The target is the isomerase prhC from Eurotiales.

Target sequence: MASNSTREKLIALAHKFCSIISSGDMEAVLALRTESCLTYQCCPSFSTRPLNNQETREYFEEWKHIGWNSKFWIIDEGTMVVDEAAKKIAFRAACSADTIGGPYENENLVILQATDDCALVDGIWEFFDAVRKQDLMNRLAAKQAAKGLDSWCANTHSGDDKGVPANNESKVAA

Starting minibinder sequence: SDEIKEAFLAALKSGLDDLDERASELKAAVKKAGVKISRVFLRQFVISRKNQKDKEEAYEAFLAFIEYFK

Modelled complex:
């Protein structure tokens, strides 16, 4: 009678966390989280109070206005750190998206706190490359400012896309 | 619109410890103009502009940015 070890369950949970975010299915994303789940952005330049699930939902929906083809996946699995007693797993995750400001790529260090049965995520901590995020925000603002208010026409090129939610800005920190 | 500008400039001046509260106030201000944007995006935009000398240019860029979220 074989059963998955706690280590195996935590690794599977981390992969599921990333793949569900890549799917763009917001209901699936939130269903993997407990109702009390909090998401912490740990980059000092961007960090504030944690996000709850409703704020995460809002962030995901808002990113659909500017990004598509979002992907989020674990890299270099040999660097994962698993704490079976605490039900925590830390891993590196890459992300990418196409945006109206051009391609966006980043890397995150993610820590997940699981429930005792490792079925759900109860806490998320993320560090991302703040320089890359800053660069994206600058590109979005510059493109829109160059076109003035009439640059609203730029949204017609991305507004019909059914892309996955934007990457690390919505997936780890919310 | 004066409310939005005041809220944006207040956020731009604030330190990081206060920024989330200023972003929430800015969110409330732009919501009155039909803009649905989270404090996370607002915070990220403000951070991207904190070192910009020309605050009027930063505000114009902000107005252009929030059009994505109407």
């Amino acid at each position: 009678m074989a059963s998955n070890s706690t280590r195996e369950k935590l690794i599977a949970l981390a992969h599921k966390f990333c793949s569900i975010i890549s799917s763009g299915d917001m209901e699936a994303v939130l269903a993997l989280r407990t109702e009390s789940c909090l998401t912490y952005q740990c980059c000092p330049s961007f960090s504030t109070r944690p996000l709850n699930n409703q704020e995460t939902r809002e962030y995901f929906e808002e990113w659909k206005h500017i990004g598509w083809n979002s992907k989020f996946w674990i890299i270099d699995e040999g660097t994962m750190v698993v704490d079976e007693a605490a039900k925590k797993i830390a891993f590196r995750a890459a992300c990418s998206a196409d945006t109206i400001g051009g391609p966006y790529e980043n890397e995150n260090l993610v820590i997940l706190q699981a429930t005792d049965d490792c079925a759900l995520v109860d806490g998320i901590w993320e560090f991302f490359d703040a320089v890359r995020k800053q660069d994206l925000m600058n590109r979005l603002a510059a493109k829109q400012a160059a076109k003035g208010l009439d640059s609203w026409c730029a949204n017609t090129h991305s507004g019909d896309d059914k892309g996955v939610p934007a990457n690390n800005e919505s997936k780890v920190a919310a | 619109s004066d409310e939005i500008k005041e809220a944006f400039l207040a956020a731009l001046k604030s330190g990081l410890d206060d920024l989330d509260e200023r972003a929430s106030e800015l969110k409330a201000a732009v919501k009155k103009a039909g803009v649905k944007i989270s404090r996370v995006f607002l915070r990220q935009f403000v951070i991207s502009r904190k070192n910009q000398k020309d605050k009027e240019e930063a505000y114009e860029a902000f107005l252009a940015f929030i059009e994505y979220f109407k």

However reasonable they seem, the structures and binding effects described here are all computed, and none has been measured.

The first mutant, F65M, changes a phenylalanine in the binder's helix 4 that rests against target M137. It is predicted to be deleterious, and the starting design remains the incumbent. The mutant cannot be placed reliably on the target, so its contacts are unknown, but a flexible methionine may support this hydrophobic patch less well than a rigid ring.

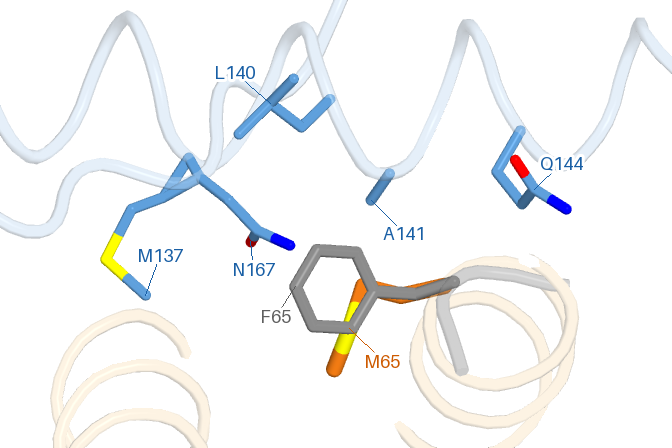
F65M beside target M137, L140 and A141, with the old side chain in gray, the new one in orange and target residues in blue. Dashes in these pictures mark polar contacts in a single prediction; some don't hold up in repeat predictions, and the text doesn't count them.

R39P replaces a helix 3 arginine that forms a salt bridge with target E55, hydrogen bonds to target T48 and the P50 backbone, and lies against the like-charged target R49. The change is predicted to be neutral and is not kept. The binding geometry is uncertain; relief of charge repulsion might offset the loss of arginine's polar bonds.

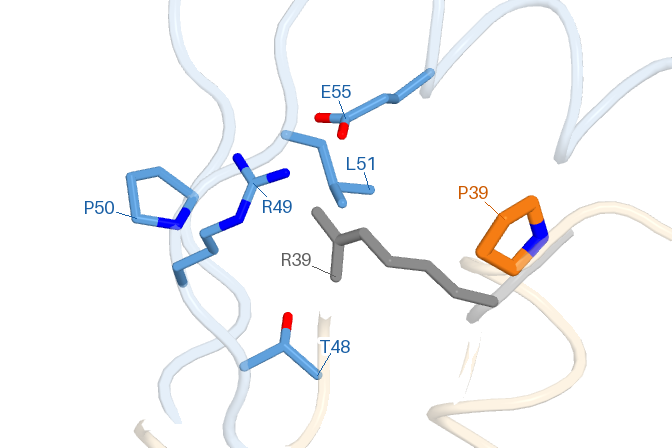
R39P with target T48, R49, P50 and E55.

Next along helix 3, V40M lengthens a side chain that sits on target L51 and Y59. The predicted effect is neutral, so valine stays. No dependable model of the complex emerges to show how the methionine would fit.

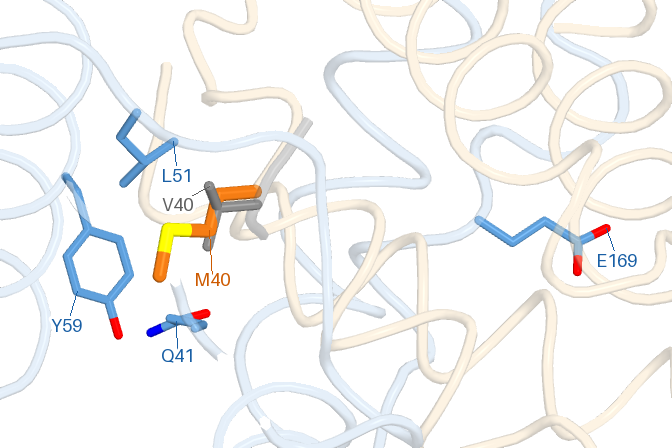
V40M near target L51 and Y59.

R49E reverses the charge of the binder's own R49, a helix 3 residue that only grazes target N138, A141 and A142. This too is predicted to be neutral, and the incumbent stands. The glutamate finds no lasting partner, and binder D20 stops packing against target R49. The binder's arginine probably contributes too little in this design for its charge to matter.

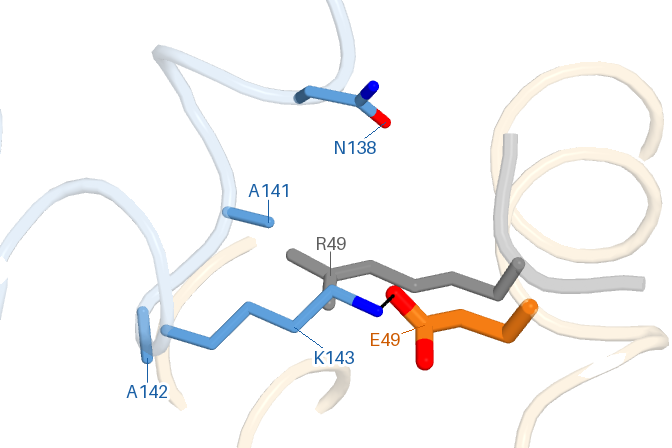
Binder R49E alongside target N138, A141 and A142.

In helix 2, D20G removes an aspartate side chain that hydrogen bonds to target T48 and lies against both it and target R49. The mutant is predicted to be deleterious and is dropped. Its position on the target is unresolved. Glycine offers no side-chain contacts and tends to loosen helices, and either could account for the cost.

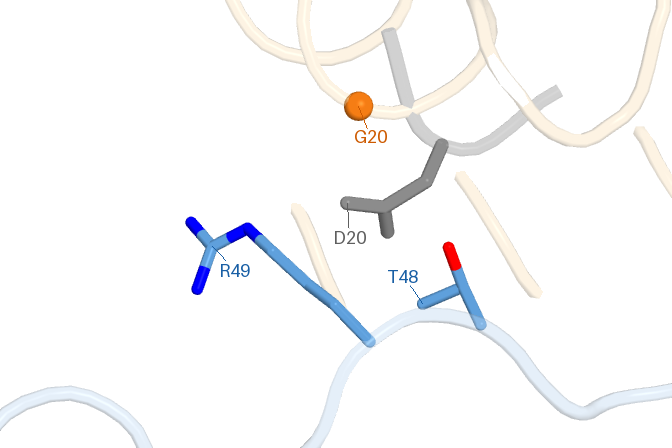
D20G next to target T48 and R49.

F41L alters a helix 3 phenylalanine nestled among target Y59, E62, W63 and I66. The prediction is neutral, leaving the incumbent as it is. The result hints that an aromatic ring is dispensable here, though there is no trustworthy structure to show what leucine touches.

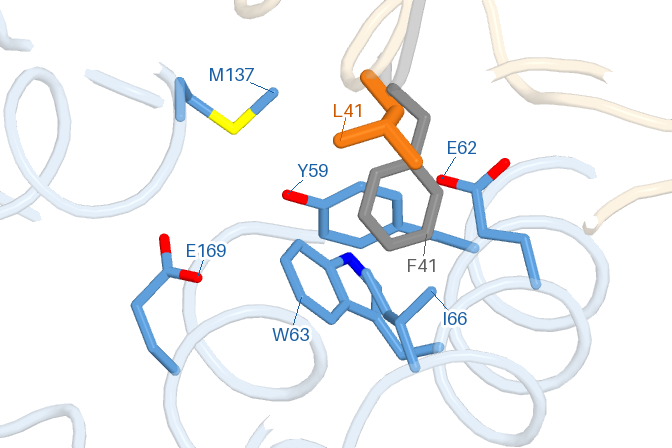
F41L among target Y59, E62, W63 and I66.

L16K puts a lysine in place of a helix 2 leucine that contacts target S45. It is predicted to be beneficial, and the mutant becomes the incumbent. The lysine hydrogen bonds to the backbone of target P44, while binder R49 gains a hydrogen bond to target N138. Leucine may be a poor match for the polar groups of this target loop, although the gain could also come from the distant bond.

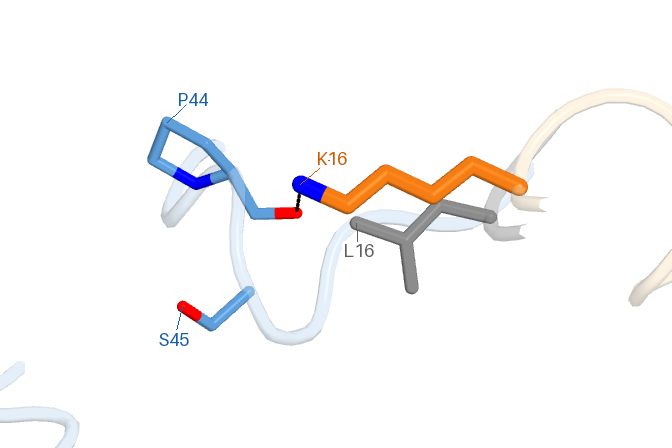
L16K beside target P44 and S45.

A64N gives a polar side chain to a helix 4 position where alanine touches target Q144. This change is also predicted to be beneficial and is carried forward. The asparagine hydrogen bonds to the backbone of target A141 and lies against target A141, A142 and K143. Binder S48 and Y68 pick up packing with target F46 and L140, respectively, while hydrogen bonds from binder D20 to target T48 and from binder R43 to the target F46 backbone disappear. The amide plausibly helps by engaging a backbone group that a methyl cannot bond to.

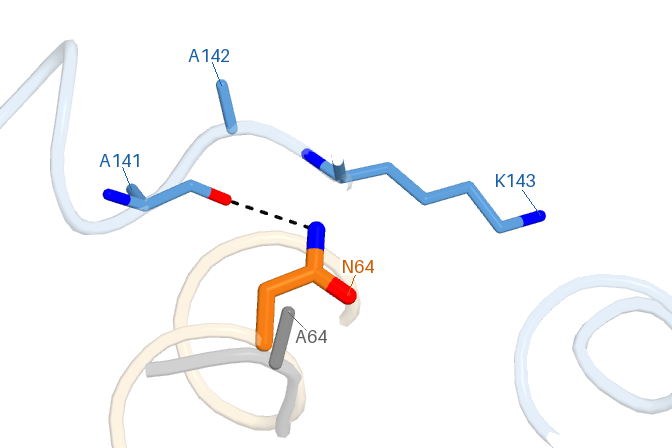
A64N with target A141, A142 and K143, the old binder overlaid on the new pose.

Q44D changes a helix 3 glutamine that hydrogen bonds to target Q41, Y59 and K133 and leans on that tyrosine. The predicted effect is beneficial, so D44 joins the incumbent. Aspartate keeps the bond to target Y59, forms a salt bridge with target K133, and packs against that lysine and target F46. Elsewhere, binder D20 and R39 gain hydrogen bonds to the target's T48–R49 loop segment, while binder N64 loses its backbone bond and binder S48 leaves target F46. Pairing a negative charge with the lysine is the likeliest source of the gain.

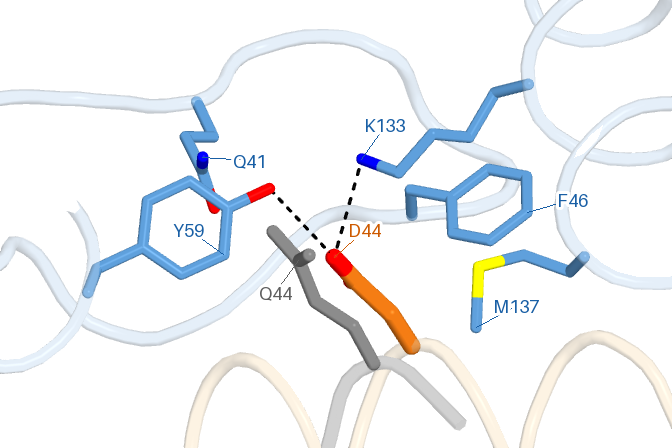
Q44D among target Q41, F46, Y59 and K133.

F45I shrinks the adjacent binder residue, whose ring lies on target M137 and A141. The mutant is predicted to be beneficial and takes over as the incumbent. Isoleucine only brushes target M137, but binder F65 now reaches target A141, and binder N64 recovers its bond to that residue's backbone. Binder D44 loses some packing, and binder R39 its bond to target T48. Removing the bulky ring may let helix 4 settle better against the target.

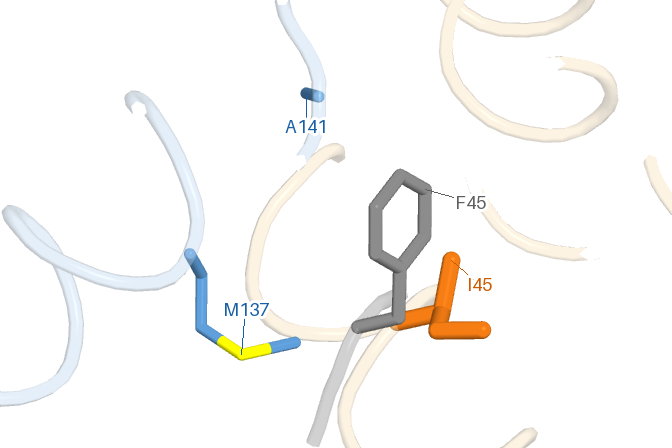
F45I next to target M137 and A141.

Y68K replaces a helix 4 tyrosine that packs against target I66, I100 and L140 and hydrogen bonds to the L140 backbone. It is predicted to be strongly deleterious and is discarded. Lysine retains the backbone bond and the contact with target I100, but not the packing with target I66 and L140. The hydrogen bond alone thus seems insufficient, and a slim, charged side chain probably covers this hydrophobic patch poorly.

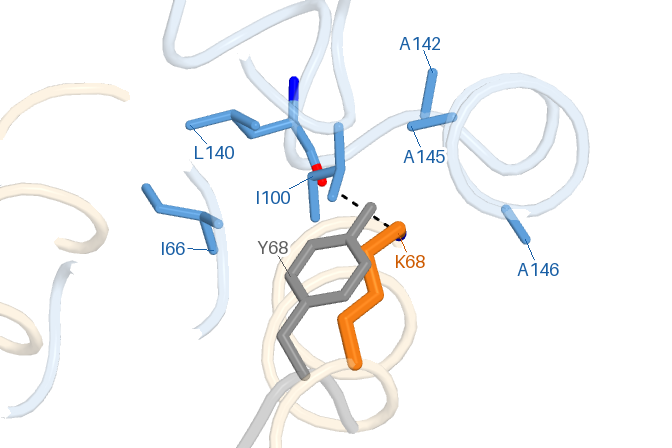
Y68K with target I66, I100 and L140.

Y68Q puts an uncharged amide in place of the same tyrosine, again amid target I66, I100 and L140. Here too the prediction is strongly deleterious, and tyrosine stays. Glutamine merely skims target H65, I66, I100 and Q144. Binder N64 loses its bond to target A141 and its contact with target K143, and binder F65 trades target M137 for I66. Together, the two mutants suggest that losing the ring's broad surface matters more than adding a charge.

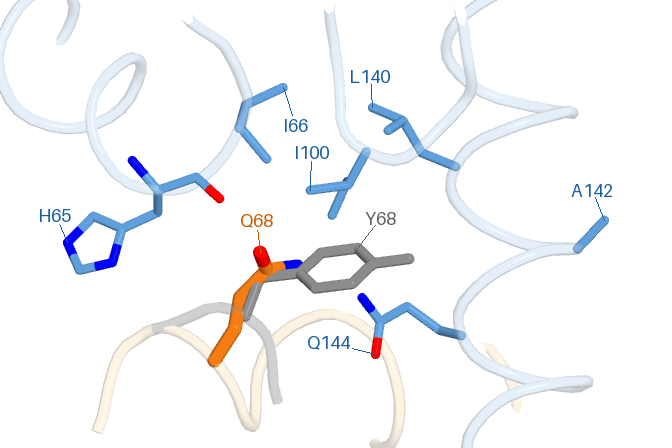
Y68Q near target H65, I66, I100, L140 and Q144.

R49F returns to the binder's R49 in helix 3, which in the incumbent hydrogen bonds to target N138. The change is predicted to be strongly deleterious and is not adopted. Phenylalanine packs against target A141, and the binder shifts on the target. Binder R39 and R43 gain contacts with target T48 and F46, respectively, but binder D20 loses its salt bridge to target R49, and binder S48 and N64 lose their bonds to target Q134 and A141. Since glutamate is tolerated in the starting design, the cost may come from the ring displacing the interface, along with the loss of a bond that design lacks.

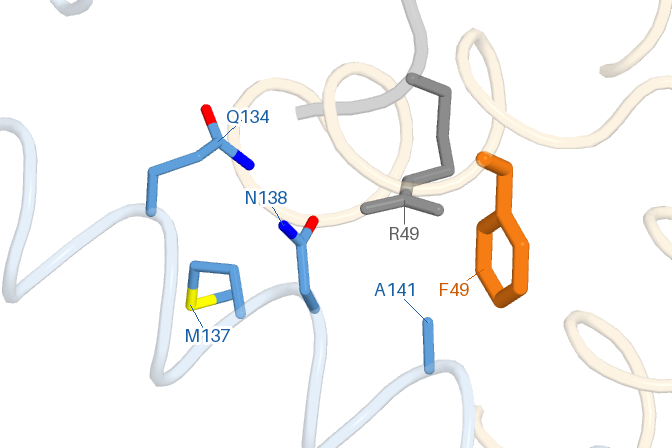
Binder R49F beside target Q134, N138 and A141.

F41M revisits the helix 3 phenylalanine, which now rests on target Y59 and W63. This mutant is predicted to be beneficial and becomes the incumbent. Methionine keeps both contacts and adds target E62, and binder F65 gains target I66, although binder K16 and D20 lose hydrogen bonds to the target's S47–R49 stretch. An unbranched, flexible chain may follow this surface better than phenylalanine or leucine, though the leucine result comes from a different background.

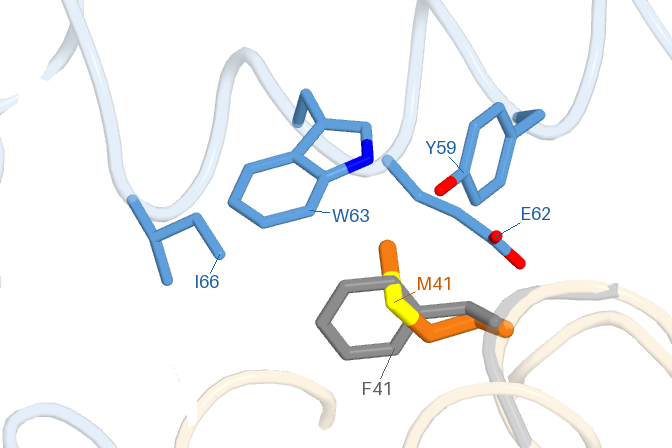
F41M among target Y59, E62, W63 and I66.

K16P changes the helix 2 lysine, by now only in glancing contact with target S47. The outcome is predicted to be neutral, and lysine is retained. Proline makes no persistent contact with the target. This suggests that a lysine bond is not needed here, and that the earlier gain may owe something to removing leucine.

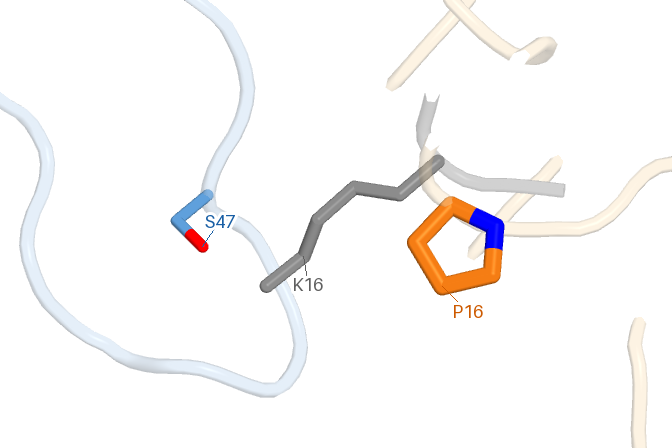
K16P near target S47.

The best design overall is the incumbent carrying L16K, F41M, Q44D, F45I and A64N. Together these changes are predicted to be strongly beneficial relative to the start, and the interface is modelled with confidence.

Final sequence: SDEIKEAFLAALKSGKDDLDERASELKAAVKKAGVKISRVMLRDIVISRKNQKDKEEAYEAFLNFIEYFK

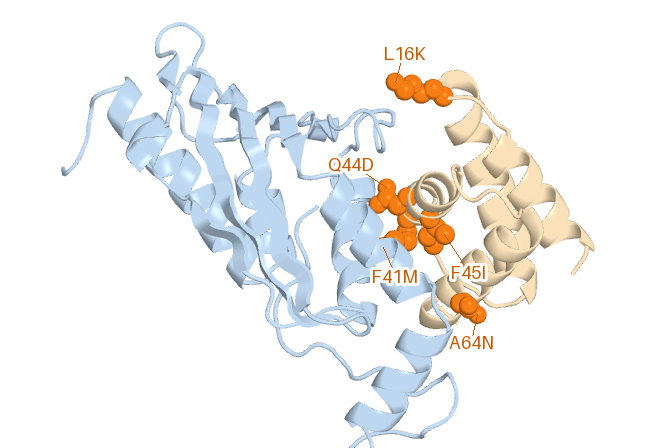
The final complex, with the target in pale blue, the binder in pale orange and the side chains that differ from the start as orange spheres.

Against this target, the predictions favor an interface carried by binder helices 3 and 4. Helix 4 does best with aromatic rings, F65 and Y68, over the hydrophobic surface formed by target I66, I100, M137 and L140, and with a small amide at position 64 to bond to the target A141 backbone. On helix 3, they favor a flexible hydrophobic residue at 41 against target Y59 and W63, a short acid at 44 facing target K133, and the smaller isoleucine over phenylalanine at 45. Binder R49 supplies a polar link to target N138, and in helix 2 an aspartate at 20 pairs with target R49. Binder position 16 fares better with lysine than leucine but ends up contributing little contact, while the apparent tolerance at 39 and 40 comes without reliable structures.

The changes predicted to cost most, and so the first to avoid, are a non-aromatic polar residue at binder position 68 and a bulky ring at 49. Methionine at 65 and glycine at 20 are also disfavored.